Target, an NAD(+) ADP-ribosyltransferase from Rotaria (possibly one domain of it): MLGNVHVYCENNHVFDCMLNQTNVENNNNKFYLMQLLKGNDCKKYYVWLRWGRVGYNEQNNLEHFGCDLDEAKRFFCQKFSDKTKNDFYYRHTFTKYPGKYDYVQLDYNPSNECTFQDGLLS

Starting binder, a 116-residue nanobody numbered sequentially along its chain: QVQLVESGGGLVQPGGRLRLSCAASGFDMYYYDMQWYRQSPGTERELVAAIQEFDNETDYGDSVKGRFTISRDNAKTTVYLEMNSLKPEDTATYYCSARRYYRPYWGRGTQVTVSS

Structure prediction before any mutation:
């Protein structure tokens, strides 16, 4: 499995999000977790996906992007948009759409898990 | 070699029904968002229907919502578009698309003509 990686952080955006969809009328209780990961000692990028129904075995998939950070970010942001109809960078003003996943905003410490600054400083 | 081959198009009367198929090969369709697009002469290609990987969430263009249904069979590596209550404005070339990364694969298309 993947070892010696961390969640990618850039300009106080932690590329780690939890999406859920709960609809009691349809007995729908499912989740979709996404992380953009970077090698600790290298410029290798991945997107880690985990999904399933609450109370059932989850599934996962690791997407590899080699050294292509731009493609990894595009993939992550595209998946966020596909699942929610929201832009990842504007998730602080998130809008829930019918039939789409909701975003779990756990804003305890926005940069709490971002111990590595991976983005370029300007 | 990735291939997407559409079939099931044809001439149909208004109010009629068609079922399009898209046979996929050269990749594991389980990991891909699958989509149908259409294009009429002189127009831009527009999204008709999409079905996401894994959870099979669907989305539809406003003009076809309630009339068309997208589905997939990963075991047969095939995507379907059930088209009901067809209208002359549904006349177009219909394309199958597969997307996992930002650059999708495209099929050659199949013609649907809705005419008396």
């Amino acid at each position: 499995m993947l070892g010696n990686v961390h969640v990618y952080c850039e300009n106080n955006h932690v590329f780690d999000c939890m999406l859920n969809q709960t609809n009691v009328e349809n007995n729908n209780n499912k989740f979709y977790l996404m992380q953009l990961l970077k090698g600790n000692d290298c410029k290798k990028y991945y997107v880690w996906l985990r999904w399933g129904r609450v109370g059932y075995n989850e599934q996962n998939n690791l997407e590899h992007f080699g050294c292509d950070l731009d493609e990894a970010k595009r993939f992550f942001c595209q998946k966020f948009s596909d699942k929610t109809k929201n832009d990842f960078y504007y998730r602080h003003t998130f809008t829930k759409y019918p039939g789409k996943y909701d975003y779990v905003q756990l804003d305890y410490n926005p940069s709490n898990e971002c111990t590595f600054q991976d983005g370029l400083l300007s | 070699q990735v291939q997407l081959v559409e079939s099931g198009g044809g001439l149909v009367q208004p109010g009629g029904r068609l079922r399009l198929s898209c046979a996929a090969s050269g990749f594991d369709m389980y990991y891909y968002d699958m989509q149908w697009y259409r294009q009429s002469p002189g127009t831009e290609r527009e999204l008709v229907a999409a079905i996401q990987e894994f959870d099979n969430e669907t989305d539809y263009g406003d003009s076809v919502k309630g009339r068309f249904t997208i589905s997939r069979d990963n075991a047969k590596t095939t995507v379907y578009l059930e088209m009901n209550s067809l209208k002359p404005e549904d006349t177009a070339t219909y394309y199958c698309s597969a997307r996992r990364y930002y650059r999708p694969y495209w099929g050659r298309g199949t013609q649907v003509t809705v005419s008396s």

The site on the target combined a strand surface (K30, Y32, L49, W51, N61 and E63 to F65), a helical face (E71, R74, F75, Q78, K79, D82 and K83) and loop residues K85, K100 and Y101. The starting binder set acidic CDR2 residues against its lysines, F54 against W51, and CDR3 against E63 and the helical face. All structures and binding effects described here were computed, and none was measured. Each variant carried one edit and was compared with the parent, the best design up to that point.

## Variant 1: F54V

With F54V present, the binder's predicted hold on the target loosened sharply. In the parent, the ring of F54 in CDR2 lay against target W51 and N61, whereas the variant could not be placed with confidence. Valine is hydrophobic too, but short and branched, and probably could not cover the same surface.

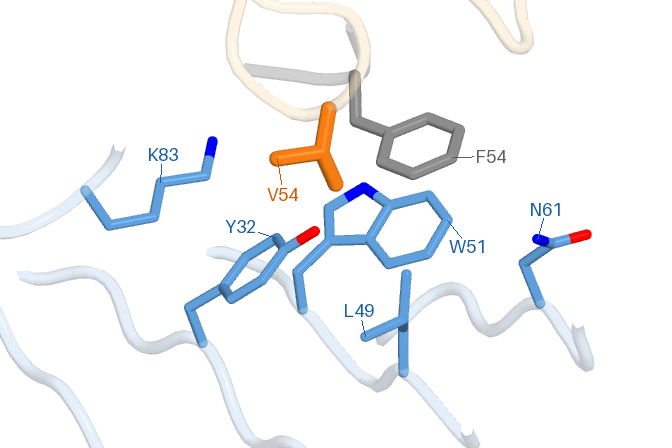
F54V laid onto the parent's pose near target W51 and N61, with the old side chain gray, the new one orange and target residues blue. The close-ups each come from a single predicted structure, whose polar contacts are dashed; the text goes by what most predictions agree on, which may be fewer bonds.

## Variant 2: R100K

R100K moved predicted binding in neither direction, and the parent was kept. Arginine at this CDR3 position formed a salt bridge with target E63, and lysine did the same. A positive charge on a long side chain apparently sufficed.

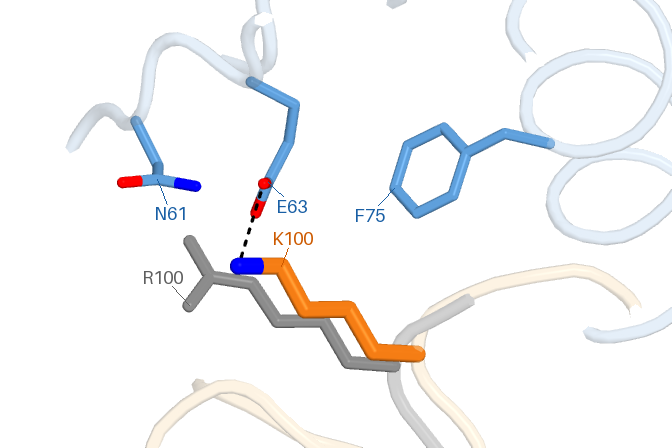
R100K with target N61, E63 and F75.

## Variant 3: E53A

Set against the parent, E53A had a large predicted advantage and was carried forward. The CDR2 glutamate had formed a salt bridge with target K79, which alanine only grazed. Binder Y31 also lost its contact with target N61, and binder D55 its hydrogen bond to target Y101.

These losses do not explain the gain. Possibly the glutamate cost more to strip of water than its bridge repaid, especially as binder D33 already paired with K79.

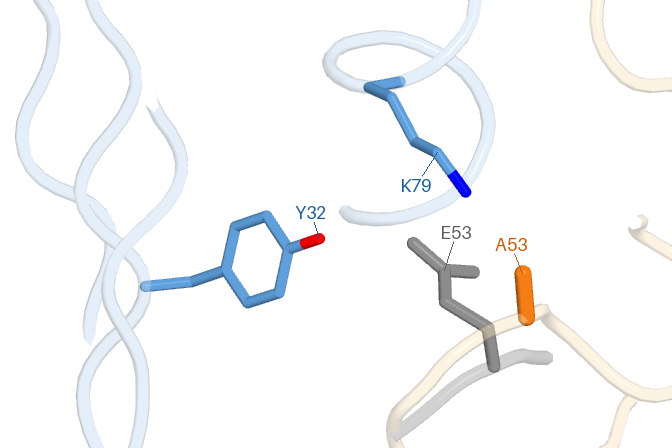
E53A with target Y32 and K79.

## Variant 4: F54L

The F54L variant had far lower predicted affinity than the parent. F54 by now rested on target L49 as well as W51 and N61, and leucine in its place gave no reliable model of the complex. Since leucine is larger than valine and fared similarly, the patch seemed to need a flat aromatic ring.

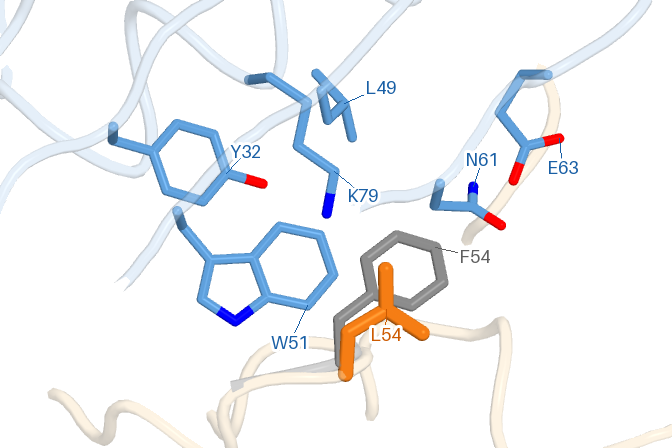
F54L laid onto the parent's pose near target L49, W51 and N61.

## Variant 5: R99W

R99W greatly diminished predicted binding. In this parent, the CDR3 arginine merely brushed target Q78, yet tryptophan left the binder without a dependable pose. So slight a contact cannot account for the loss, though a rigid double ring may have been hard to accommodate beside the polar helix surface.

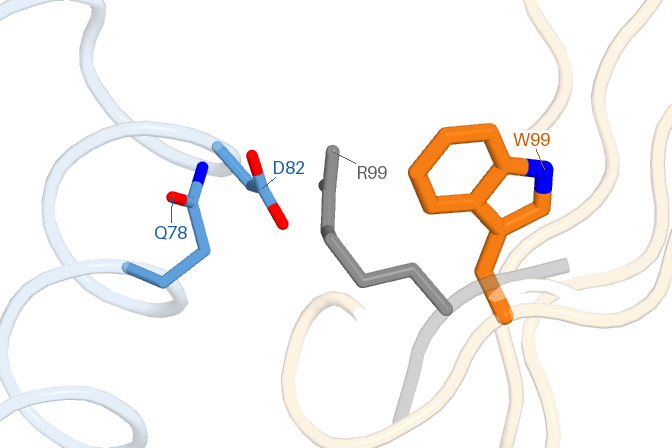
R99W with target Q78 and D82.

## Variant 6: R99K

With R99K in place, the predicted grip on the target held, and the parent stayed. Lysine skimmed target Q78 just as arginine had. Both are flexible and positive, which may suit the neighborhood of target D82, an acid that R99 had paired with in the starting design.

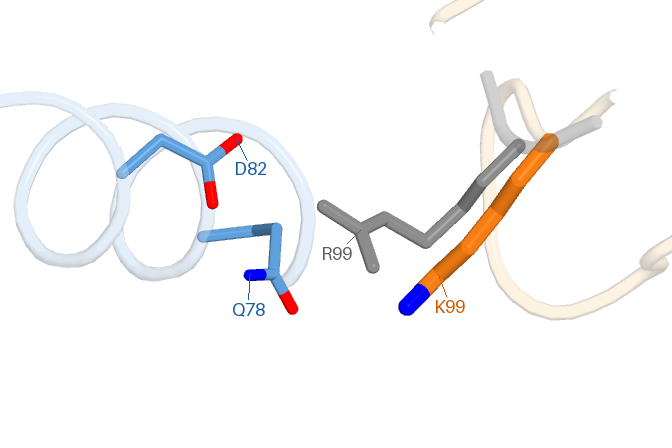
R99K with target Q78 and D82.

## Variant 7: Q52V

Q52V sent predicted binding steeply downward. The CDR2 glutamine had lain against target K83 and hydrogen-bonded both to it and to the backbone of D82. With valine, no convincing complex emerged. Its side chain cannot form hydrogen bonds, so the edit probably removed a polar anchor on the helix.

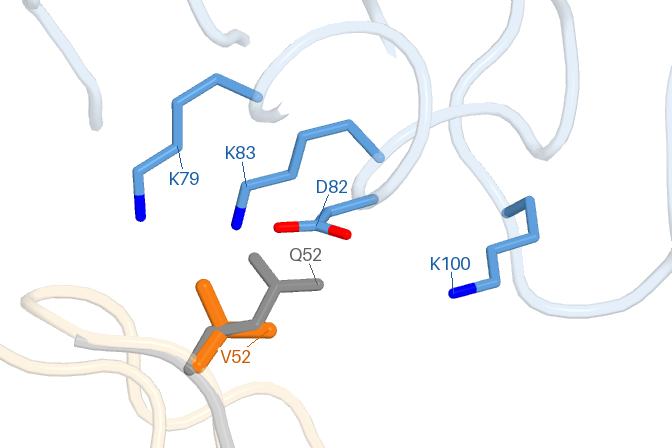
Q52V laid onto the parent's pose near target D82 and K83.

## Variant 8: D55Y

Between D55Y and the parent, the prediction strongly favored the parent. D55 in CDR2 had rested on target W51 while forming a salt bridge with K83, and the tyrosine variant's placement was uncertain. The edit removed the charge and added bulk, either of which could have been responsible.

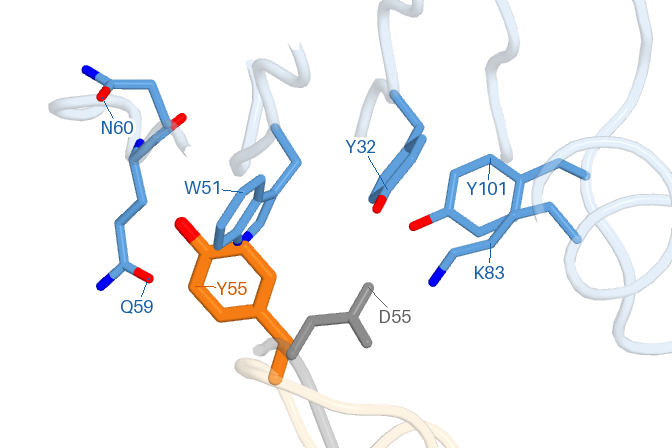
D55Y laid onto the parent's pose near target Y32, W51 and K83.

## Variant 9: Y101R

Predicted affinity was higher with Y101R, and this variant became the parent. The binder's CDR3 tyrosine had hydrogen-bonded to target E63 and lain against F65 and E71. Arginine kept that packing, formed a salt bridge with E63 and added a hydrogen bond to the backbone of H64. Its long stem could evidently stand in for the ring, while its charged tip likely suited the acidic surroundings better.

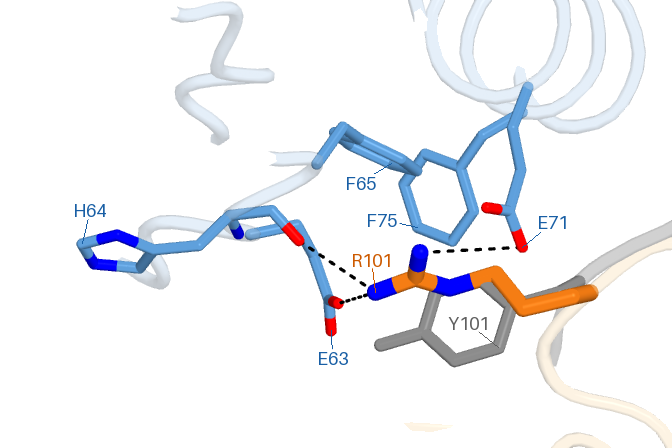
Y101R with target E63, H64, F65 and E71.

## Variant 10: E57D

E57D enhanced predicted binding and joined E53A and Y101R in the parent. Glutamate at this CDR2 position had reached target K30 for a salt bridge and target Y101 for a hydrogen bond. The shorter aspartate gave up both and paired with K83, alongside binder D55. Concentrating negative charge on that lysine may have helped, although the contacts alone did not show why the exchange was favorable.

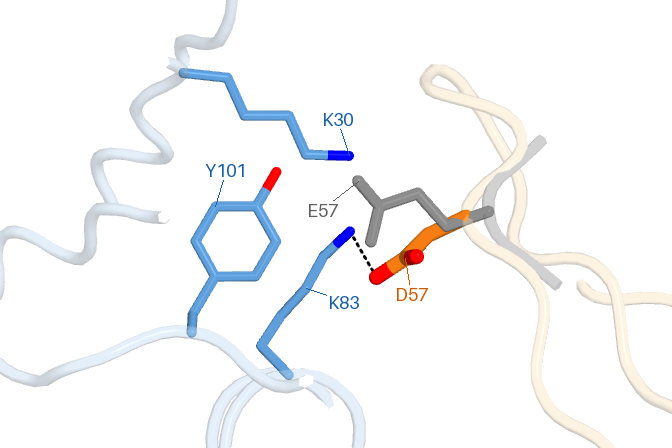
E57D with target K30, K83 and Y101.

## Variant 11: D55E

Once D55E was introduced, the modelled hold loosened, and the edit was dropped. Glutamate preserved the aspartate's salt bridge with target K83 and its packing on Y32, but lost touch with W51. Binder D57 meanwhile picked up target K30 and Y101, without making up the difference. The longer acid perhaps fitted less neatly between the lysine and the aromatic rings.

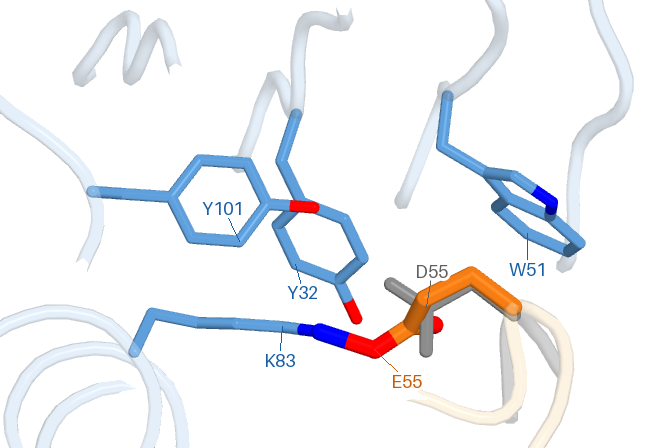
D55E with target Y32, W51, K83 and Y101.

## Variant 12: A53Q

A53Q left predicted binding about level, so alanine was retained. Glutamine formed a hydrogen bond with target K79, which alanine had scarcely reached. Binder R101 gained packing on target E63, while binder D55 lost its contact with W51. Because glutamine is close to glutamate in size, this result suggested that the original E53 had been hindered by its charge more than its length.

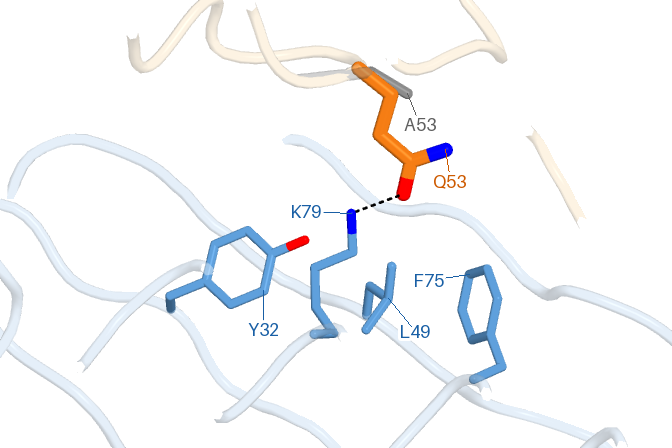
A53Q with target Y32 and K79.

## Variant 13: D55S

In the predicted comparison of D55S with the parent, the parent led by a wide margin. Aspartate's contacts with target Y32, W51 and K83 gave way to a complex that could not be modelled reliably. Small serine and large tyrosine had thus both cost more than glutamate, pointing to negative charge as the main requirement and short length as a refinement.

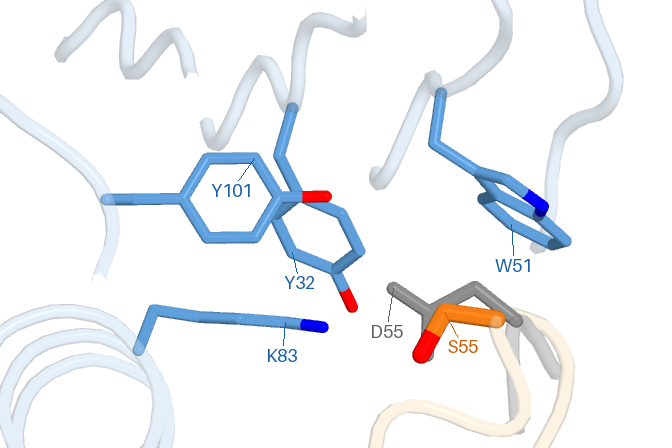
D55S laid onto the parent's pose near target Y32, W51 and K83.

## Variant 14: A53H

The affinity predicted for A53H was far below the parent's. Where alanine had just grazed target K79, histidine hydrogen-bonded to Y32 and packed against Y32 and W51. Its neighbors shifted: binder F54 left target L49 and N61 for Y32 and G52, binder D55 lost W51, and binder Q52 gained packing on D82. The new ring appeared to make its contacts at the price of displacing F54.

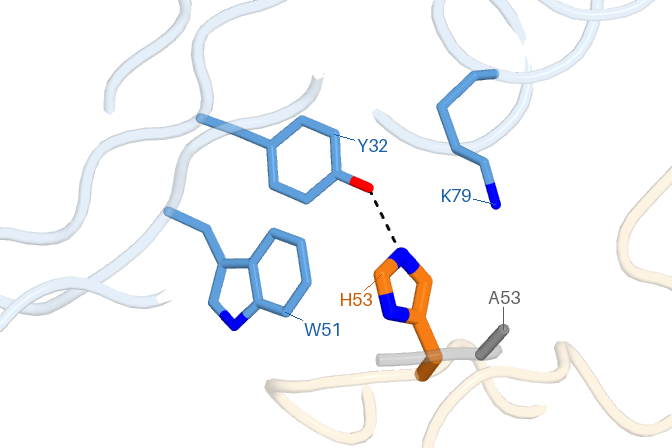
A53H with target Y32, W51 and K79.

## Variant 15: Y30F

Predicted binding was essentially unaffected by Y30F, which was not adopted. The CDR1 tyrosine had only lightly touched target W51. Phenylalanine packed against it, and binder F54 gained contact with target K79. The hydroxyl therefore seemed dispensable in this parent, and the closer packing brought no clear reward.

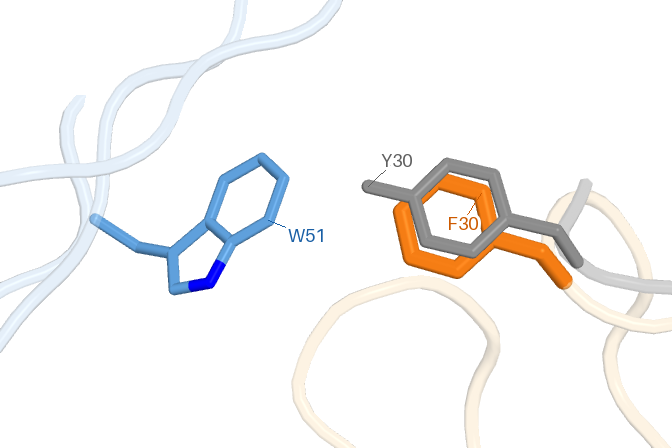
Y30F with target W51.

## Variant 16: F54S

With F54S, the binder's computed grip slackened greatly. Serine hydrogen-bonded to target Y32, touched Y32 and W51, and made a backbone hydrogen bond to W51, but the phenylalanine's contacts with L49 and N61 disappeared. Binder Y30 and D55 gained hydrogen bonds to target Q59 and Y101, respectively, and D55 lost W51. The added polar contacts apparently could not replace the surface buried by the ring.

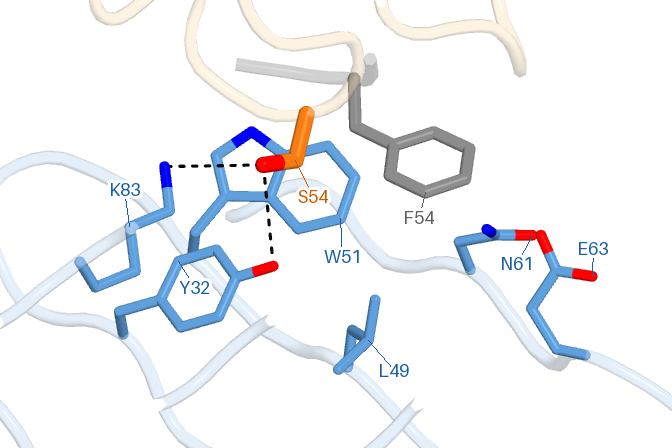
F54S with target Y32, L49, W51 and N61.

## Variant 17: R100M

For R100M, predicted binding fell a long way. The arginine's salt bridge with target E63 vanished, and methionine found no lasting partner. Binder R99 gained a salt bridge with target D82 and binder Y102 settled against E71, but these did not compensate. Methionine is long and flexible like the tolerated lysine, so the missing charge was the likely cause.

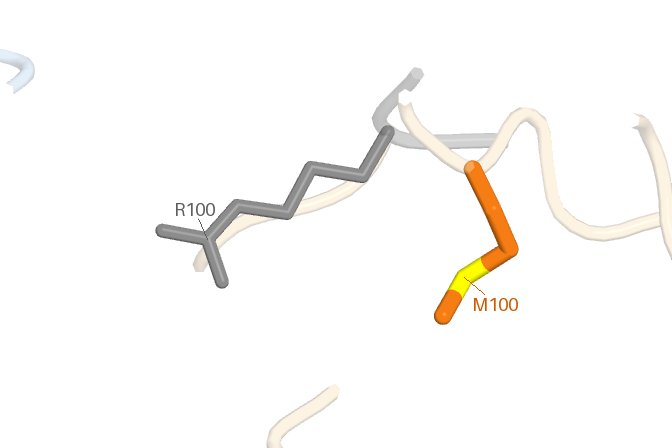
R100M, with the parent laid onto the variant's pose and no target residue near enough to be drawn.

## Variant 18: Q52R

Weighed against the parent, Q52R was at a heavy predicted disadvantage. Glutamine had hydrogen-bonded to target K83 and the backbone of D82, whereas arginine yielded no trustworthy pose. Arginine can donate hydrogen bonds but cannot accept one from a lysine, and it would bring positive charge close to K79 and K83. Like valine, it probably could not reproduce the amide's dual role.

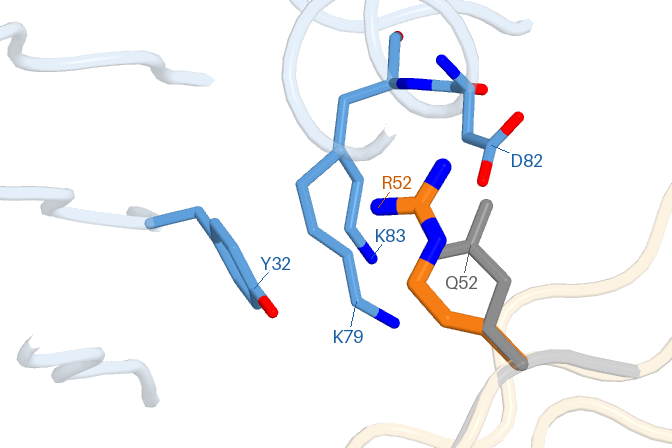
Q52R laid onto the parent's pose near target K79, D82 and K83.

## What the target favored

The best design overall carried E53A, E57D and Y101R: QVQLVESGGGLVQPGGRLRLSCAASGFDMYYYDMQWYRQSPGTERELVAAIQAFDNDTDYGDSVKGRFTISRDNAKTTVYLEMNSLKPEDTATYYCSARRRYRPYWGRGTQVTVSS

Its predicted binding was far better than that of the starting design, and its interface was modelled with moderate confidence.

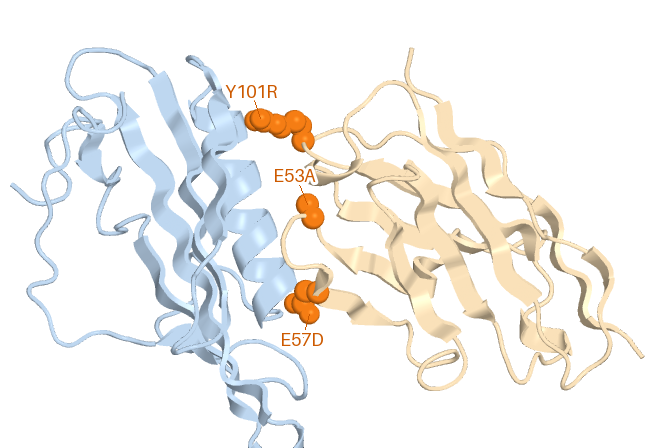
The final complex, with the target pale blue, the binder pale orange and the side chains that differ from the start as orange spheres.

In CDR2, the predictions favored phenylalanine at binder position 54, covering target L49, W51 and N61, and glutamine at 52, hydrogen-bonding to K83 and the D82 backbone. They preferred aspartate to glutamate at both 55 and 57, facing target K83. Position 53 did best with a neutral side chain lacking a ring, either alanine or glutamine. Binder D33 and D59 paired with target K79 and K100, but their importance was not tested.

In CDR3, the predictions favored positive charge facing target E63: arginine or lysine at 100, and arginine at 101, where it also lay against F65 and E71. Position 99 accepted either basic residue, and position 30 in CDR1 accepted tyrosine or phenylalanine.

The predictions argued against losing the ring at 54, the amide at 52 or the charges at 55 and 100, and against placing glutamate or histidine at 53 or tryptophan at 99. Extra contacts were no guarantee of better predicted binding, particularly when they came at the expense of F54's packing.